The target is the glycine cleavage system H protein from Chlamydiota, or possibly one domain of it: MKYTDSHEWVVLESTDVARIGVTQFAQKELGDIVYVELPTLHKKVTAGQEVVVLESTKAAADVYSPVSGEIVEVNQSLSTQPELINQSSEKEGWLFKLRLSNSSELDLLMDEKDYRAMLNGA

The starting binder is a nanobody: EVQLVESGGGVVQPGGSLRLSCAASGFIISDNAMYWYRQAAGIERELIATILVPGITLYVDSVKGRFTISRDNSENTMYLQMNSLRAEDTGLYYCARLDPDDIDEYYWGQGTLVTVSS

Backbone model:
């Protein structure tokens, strides 16, 4: 699992498909999620592009794509159960899946050790 | 027409510095994630750095702390400052942009050669 400094995670499900979500730290900082704006299928996104909007009781936040690719799946459960992000942010609360255009972009991201170090040093 | 032109390559001793430029035309550089790749002889191109649309820069471990990517939006140009150069940095350096119509393809420059030798 790879991580961004804006608190997204990404994991490979296959050689060219990745699943993306927000970290446990991110959902704690946002508070109770009440609405998720998911992207449309087949949208092409680049690394660092805004893809999802999360609305909590405290604020709205953008979720940025960690990597470039095409949206191939979205978590439809979040349309009716946005609280899955709070309950299971790194598992059942995933946001979208990409078919990767450049899997080498994963090598630019933090591993779990580096991400935990960033959280503890901030 | 999208064009990328790299420049600034040359011969340098270990520990030296070079600054590469990537002049872009046919698109706005700040509206795109931009990439630096390098290719040593007999090896596939290796992604080494990116600058994302909001200006966030990312590097592979082998160049972190030594290389700095930047852009000048008024010149529509991206730069790679390379410090503390090592023999393993020798190669052809390319700048790149994803093709928005075919995300499996990049627009590439012709490359600029960097040779680090004593």
């Amino acid at each position: 699992m790879k991580y961004t400094d804006s608190h997204e995670w990404v994991v490979l499900e296959s050689t060219d498909v990745a699943r993306i979500g927000v970290t446990q730290f991110a959902q704690k900082e946002l508070g109770d999620i009440v609405y998720v704006e998911l992207p449309t299928l087949h949208k092409k996104v680049t690394a660092g592009q805004e893809v999802v909007v999360l609305e909590s009781t405290k604020a709205a936040a953008d979720v940025y794509s960690p990597v470039s690719g095409e949206i191939v799946e979205v978590n439809q459960s979040l349309s009716t159960q946005p609280e899955l992000i709070n309950q299971s942010s790194e598992k059942e609360g995933w946001l979208f899946k990409l078919r990767l255009s450049n899997s080498s972009e994963l090598d630019l991201l933090m591993d779990e050790k580096d991400y935990r170090a960033m959280l503890n040093g901030a | 027409e999208v064009q990328l032109v790299e420049s600034g390559g040359g011969v340098v001793q270990p520990g030296g510095s070079l600054r590469l430029s990537c002049a872009a035309s046919g698109f706005i550089i700040s509206d795109n994630a931009m990439y630096w790749y390098r290719q040593a002889a007999g090896i596939e191109r290796e992604l080494i750095a990116t600058i994302l649309v909001p200006g966030i820069t990312l590097y592979v471990d082998s160049v972190k702390g030594r290389f700095t990517i930047s852009r000048d939006n008024s010149e529509n140009t991206m730069y790679l400052q390379m410090n503390s150069l090592r023999a393993e940095d020798t190669g052809l350096y390319y700048c790149a942009r994803l093709d928005p119509d075919d995300i499996d393809e990049y627009y590439w420059g012709q490359g600029t050669l960097v040779t680090v030798s004593s």

Numbering runs sequentially along each chain and follows no antibody scheme. The site combines a target helix bearing Glu105 and Leu108, loops bearing Ala47, Ser101 and Asn102, and a strand patch of Lys44, Gly69 and Glu70. The nanobody meets the helix with CDR1, CDR2 and framework Leu47, while CDR3 lies across the strands and the Ser101 loop. Every structure here, and the direction of every change in binding, is a computed prediction that no measurement has confirmed. Each design is built on, and compared with, the best so far, called the incumbent.

## Design 1: positions 54, 59 and 98

Binder Pro54 grazes target Gly48, Tyr59 grazes target Leu108, and Leu98 lightly meets target Thr46, Ser68 and Ser101. What do Pro54Glu, Tyr59Gln and Leu98Phe do together?

The design is far inferior by the score, and no reliable complex emerges. Even marginal positions may restrict size or charge, though the responsible substitution cannot be singled out.

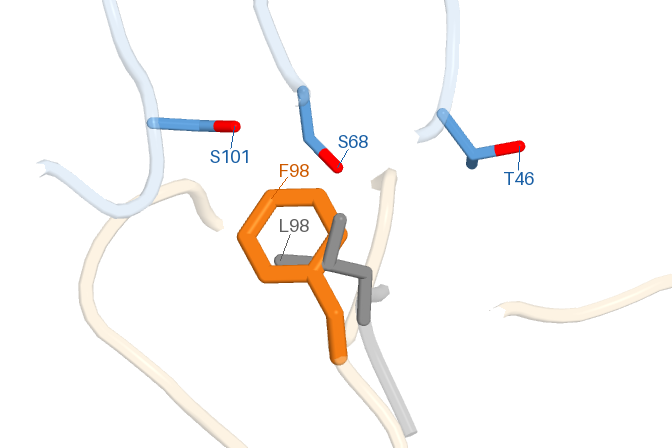
Leu98Phe beside target Thr46, Ser68 and Ser101, with the old side chain gray, the new one orange and target residues blue. Dashes in these pictures mark polar contacts in a single prediction; the discussion ignores those that don't recur across predictions.

## Design 2: position 106

In CDR3, Tyr106 rests against target Asn102 and hydrogen-bonds to it. How does Tyr106Ile fare?

It is computed to be strongly favorable, and this design becomes the incumbent. Ile106 still packs against Asn102 without the hydrogen bond, and binder Asp101 loses its backbone hydrogen bond to target Lys44. The contacts do not explain the gain; perhaps isoleucine fits better than a bulky ring.

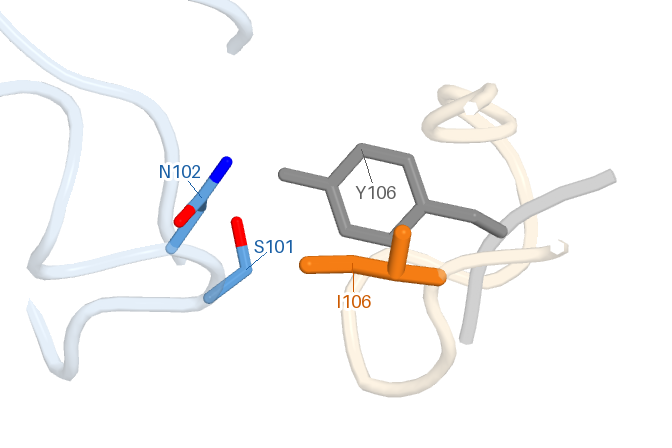
Tyr106Ile beside target Ser101 and Asn102.

## Design 3: positions 35, 98 and 100

CDR1's Tyr35 packs and hydrogen-bonds with target Glu105. In CDR3, Leu98 now rests on target Ser101, and Pro100 skims target Lys44 and Thr46. What follows from Tyr35Asp, Leu98Tyr and Pro100Asp?

The set is predicted to be very harmful, leaving the binder's placement uncertain. An aspartate facing Glu105 could be repelled, though the other substitutions may contribute.

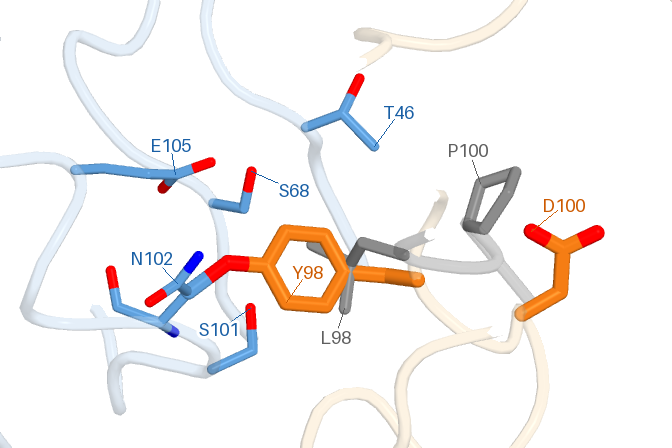
Leu98Tyr and Pro100Asp with target Thr46, Ser68, Ser101, Asn102 and Glu105.

## Design 4: positions 35, 52 and 58

Binder Tyr35 engages target Glu105, while CDR2's Leu52 and Leu58 cover target Ala47 and Leu108, respectively. What about Tyr35Arg, Leu52Ser and Leu58Asp?

By the score, this is far inferior, and no dependable pose results. Arginine might complement glutamate, but making both leucines polar probably sacrifices nonpolar packing.

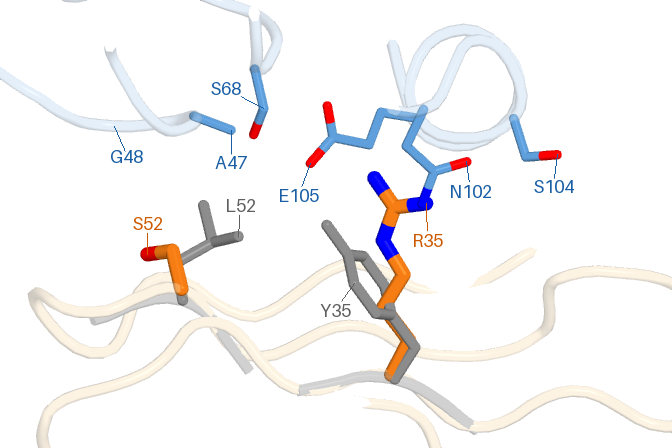
Tyr35Arg and Leu52Ser, laid onto the incumbent's pose, near target Ala47, Asn102 and Glu105.

## Design 5: position 106

Binder Ile106 lies against target Asn102. Threonine is similarly branched, but smaller and polar. What does Ile106Thr do?

It is computed to be strongly unfavorable, with no trustworthy complex. Since tyrosine also trails isoleucine, the position seems to prefer a medium-sized nonpolar side chain, despite its polar neighbor.

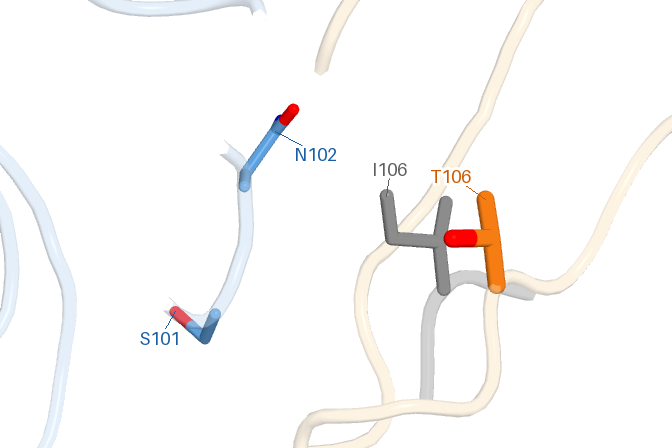
Ile106Thr beside target Ser101 and Asn102.

## Design 6: positions 103, 104 and 106

CDR3's Ile103 contacts target Lys44, Gly69, Glu70 and Ser101, with a backbone hydrogen bond to the last. In the incumbent, Asp104 has no steady partner and Ile106 meets target Asn102. How do Ile103Ser, Asp104His and Ile106Ala compare?

They are predicted to be very harmful, and the pose is unresolved. Shrinking both isoleucines plausibly strips away much of the loop's packing.

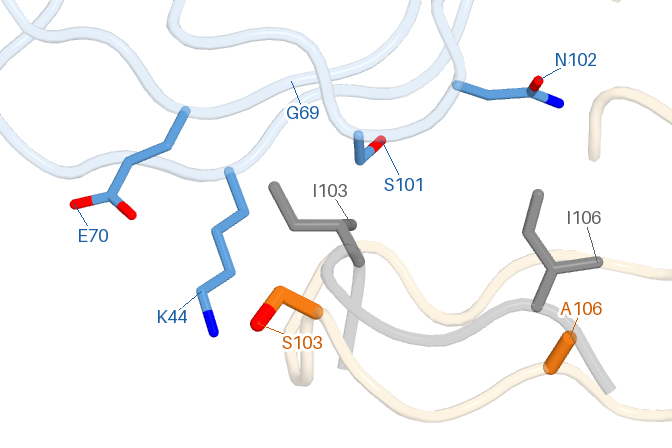
Ile103Ser and Ile106Ala with target Lys44, Gly69, Glu70, Ser101 and Asn102.

## Design 7: positions 29, 33 and 103

CDR1's Ile29 and Ala33 make no steady target contact, while binder Ile103 covers the strand patch. Where do Ile29Phe, Ala33Val and Ile103Leu lead?

The design is superior by the score, and all three carry forward. Val33 reaches target Thr46, while Phe29 finds no steady partner. Leu103 keeps target Lys44, Gly69 and the backbone bond to Ser101, but stops packing against Glu70 and Ser101. Binder Tyr35 adds a hydrogen bond to target Asn102, and binder Asp101 regains its bond to Lys44. Valine's added bulk may help, but its effect is not isolated.

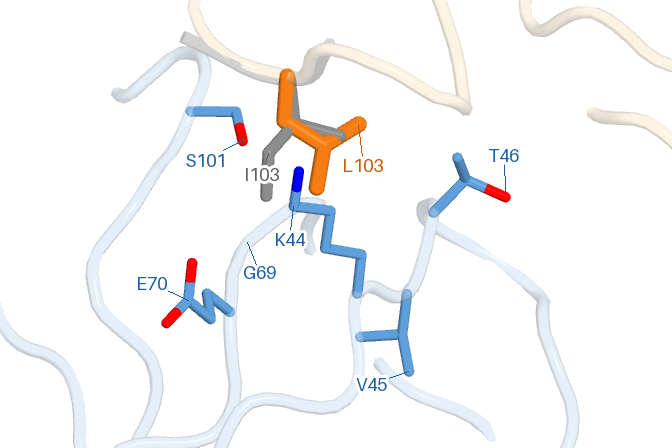
Ile103Leu among target Lys44, Gly69, Glu70 and Ser101.

## Design 8: positions 58, 98 and 106

Binder Leu58, Leu98 and Ile106 touch target Leu108, Ser101 and Asn102, respectively. What comes of Leu58Asn, Leu98Ile and Ile106Pro?

The combination is computed to be strongly unfavorable. Asn58 still meets Leu108, Ile98 shifts to Asn102, and Pro106 has no lasting contact. Binder Tyr35 loses its bond to Asn102, and binder Leu103 trades its backbone bond to Ser101 for packing. Proline may distort CDR3, among other possible causes.

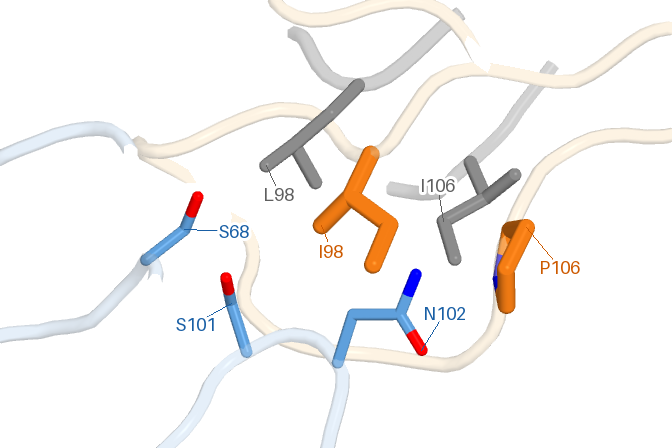
Leu98Ile and Ile106Pro near target Ser68, Ser101 and Asn102.

## Design 9: positions 33, 50 and 103

Binder Val33 touches target Thr46, CDR2's Thr50 touches target Leu108, and binder Leu103 sits on the strand patch. What should we expect from Val33Gln, Thr50Val and Leu103Asp?

They are predicted to be very harmful, with no reliable placement. Polar groups at 33 and 103 may be costly to bury; valine's effect cannot be separated.

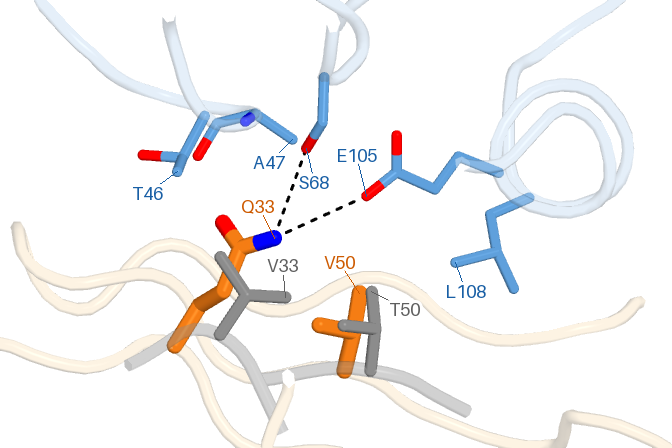
Val33Gln and Thr50Val with target Thr46, Ala47, Ser68, Glu105 and Leu108.

## Design 10: positions 35, 59 and 103

Binder Tyr35 bonds to target Asn102 and Glu105, Tyr59 brushes target Leu108, and Leu103 covers target Lys44 and Gly69. How do Tyr35Ala, Tyr59Asp and Leu103Gln fare?

The result is far inferior by the score, and its contacts cannot be trusted. One likely cost is that alanine offers neither tyrosine's ring nor its hydroxyl.

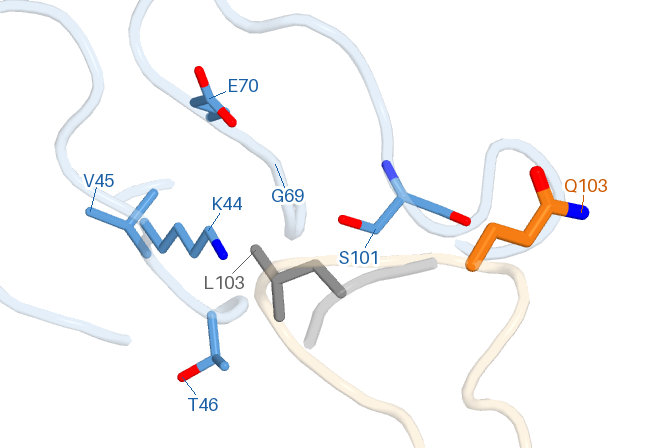
Leu103Gln, laid onto the incumbent's pose, near target Lys44, Gly69, Glu70 and Ser101.

## Design 11: position 58

Binder Leu58 leans on Leu108 of the target helix. What happens with Leu58Val, one carbon smaller?

It is computed to be strongly unfavorable. Val58 still touches Leu108, and framework Tyr37 gains contact with target Ser104, so the contacts alone do not explain the drop. Leucine's reach and shape may matter.

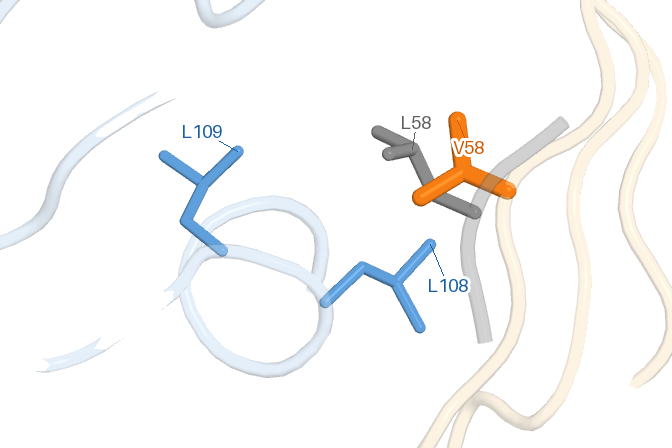
Leu58Val beside target Leu108 and Leu109.

## Design 12: position 35

Binder Tyr35 packs against target Glu105 and hydrogen-bonds to both it and Asn102. How does another polar aromatic serve in Tyr35His?

The substitution is predicted to be very harmful, and no convincing complex forms. Histidine is shorter and probably cannot reach where tyrosine's hydroxyl does.

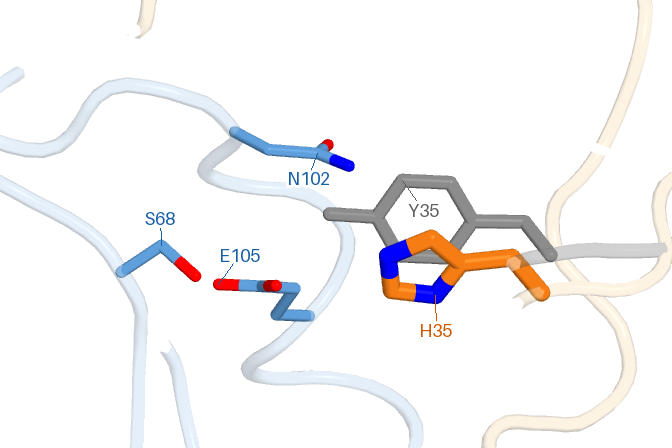
Tyr35His near target Ser68, Asn102 and Glu105.

## Design 13: position 103

Binder Leu103 rests on target Lys44 and Gly69, with a backbone bond to Ser101. What does Leu103Asp do alone?

It is inferior by the score. Asp103 packs against Lys44 and forms a salt bridge with it, but loses Gly69 and the Ser101 bond and sits near negatively charged target Glu70. Those costs seem to outweigh the new attraction.

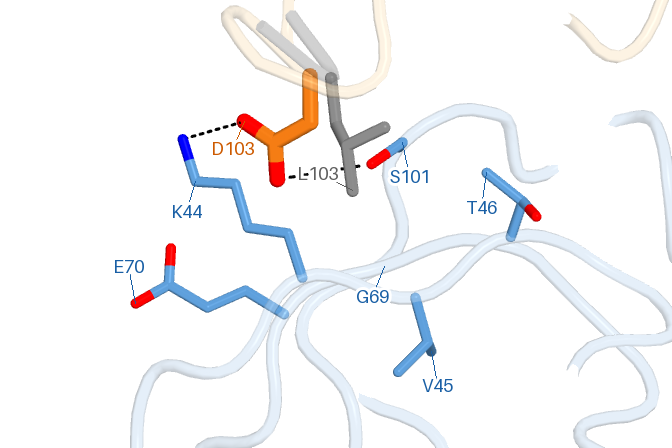
Leu103Asp among target Lys44, Gly69, Glu70 and Ser101.

## Design 14: position 58

Binder Leu58 contacts target Leu108. What is the effect of a compact ring, Leu58Pro?

It is computed to be unfavorable, though less so than valine. Pro58 keeps the contact but may reproduce leucine's fit poorly. The contacts leave its edge over valine unexplained.

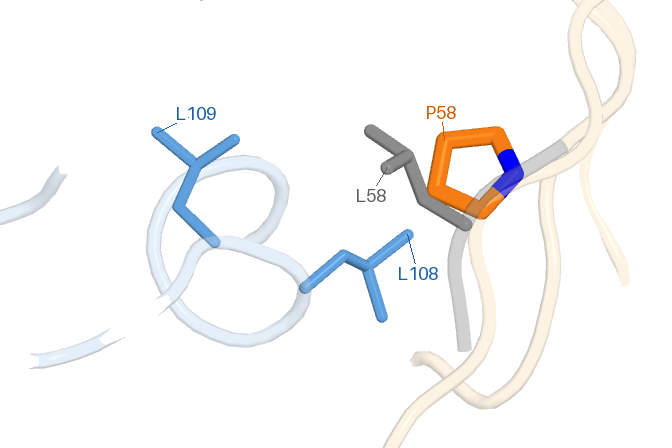
Leu58Pro beside target Leu108 and Leu109.

## Design 15: positions 35, 58 and 100

Binder Tyr35 links target Asn102 and Glu105, Leu58 meets target Leu108, and Pro100 grazes target Lys44 and Thr46. What do Tyr35Arg, Leu58Gly and Pro100Tyr bring?

The score rates this design far inferior, and its pose is uncertain. Losing Tyr35 and Leu58, each sensitive alone, could suffice, so we learn little about position 100.

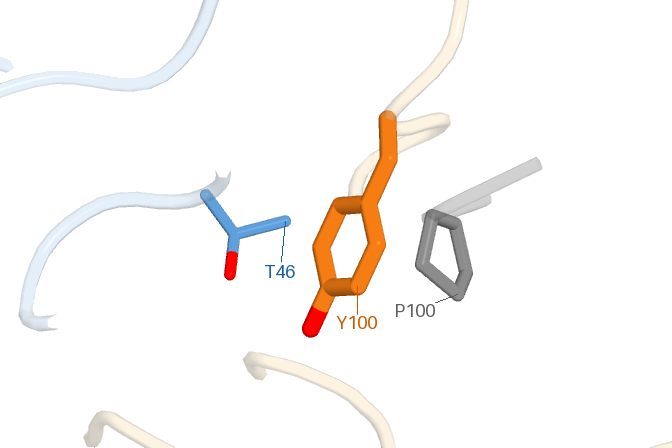
Pro100Tyr, laid onto the incumbent's pose, beside target Thr46.

## Design 16: positions 54, 56 and 103

In CDR2, Pro54 skims target Gly48 and Ile56 has no steady partner; binder Leu103 covers target Lys44 and Gly69. What about Pro54Asn, Ile56Lys and Leu103Ile?

Together they are predicted to be helpful, giving a new incumbent. Asn54 still only skims Gly48, while Lys56 forms a salt bridge with target Asp5. Ile103 keeps leucine's contacts and adds target Glu70. Binder Asp104 pairs with target Arg99, as at the start, while binder Asp101 loses its bond to Lys44. Charge pairing and broader packing may both contribute.

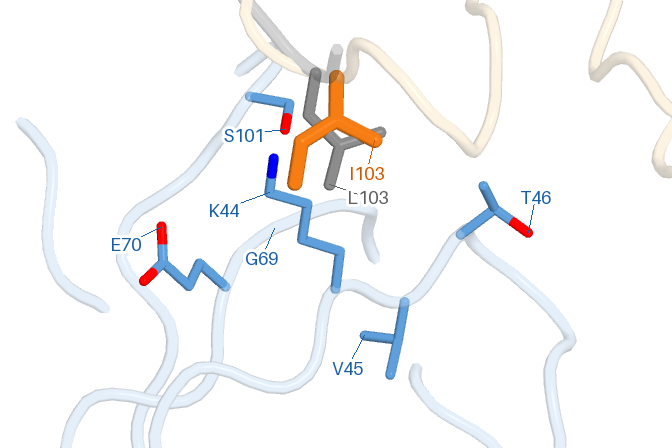
Leu103Ile among target Lys44, Gly69, Glu70 and Ser101.

## Design 17: positions 35, 58 and 103

Binder Tyr35 bonds to target Asn102 and Glu105, Leu58 touches target Leu108, and Ile103 spans the strand patch. How do Tyr35Ser, Leu58Trp and Ile103Thr compare?

They are computed to be strongly unfavorable, without a dependable pose. Serine may fall short, tryptophan may crowd the helix, and threonine offers less nonpolar surface.

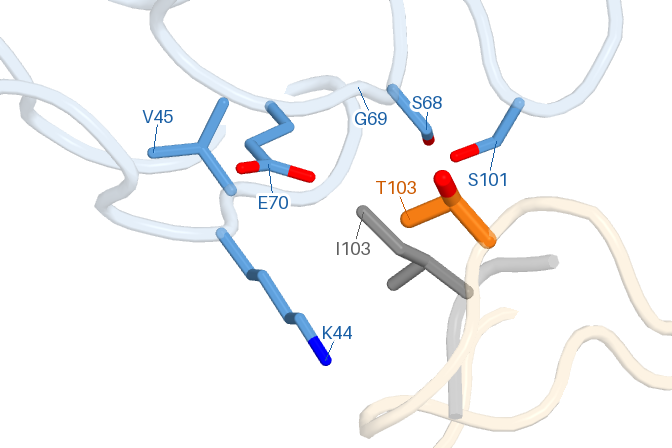
Ile103Thr, laid onto the incumbent's pose, near target Lys44, Gly69, Glu70 and Ser101.

## What does this target want?

Design 16 is best overall, far superior to the start by the score, with a confidently modelled interface. It carries Ile29Phe, Ala33Val, Pro54Asn, Ile56Lys and Tyr106Ile: EVQLVESGGGVVQPGGSLRLSCAASGFIFSDNVMYWYRQAAGIERELIATILVNGKTLYVDSVKGRFTISRDNSENTMYLQMNSLRAEDTGLYYCARLDPDDIDEIYWGQGTLVTVSS

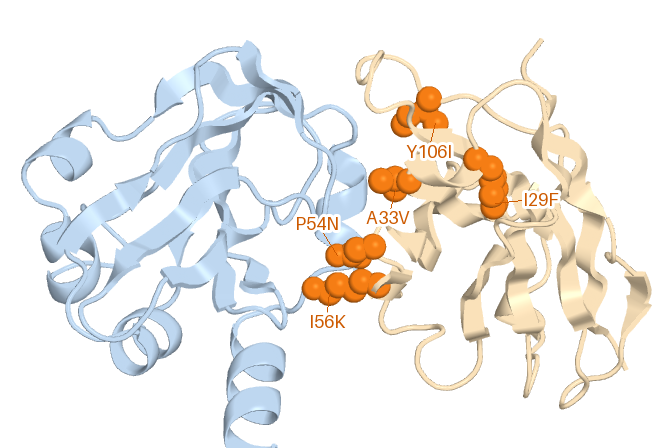
The whole complex, target pale blue and binder pale orange, with side chains that differ from the start as orange spheres.

The predictions favor tyrosine at binder position 35, linking target Asn102 and Glu105, and leucine at 58 against target Leu108, which binder Leu47, Thr50 and Val60 also contact. In CDR3 they favor isoleucine at 106 against target Asn102, and isoleucine or leucine at 103 over target Lys44 and Gly69, with a backbone bond to Ser101. Valine at 33 and lysine at 56 look compatible, though neither is tested alone.

The predictions argue against shortening binder Tyr35, reshaping Leu58, placing an acid at 103 or making 106 small and polar. Even where this target's surface is polar, they often prefer a well-fitted nonpolar side chain to an added hydrogen bond or salt bridge.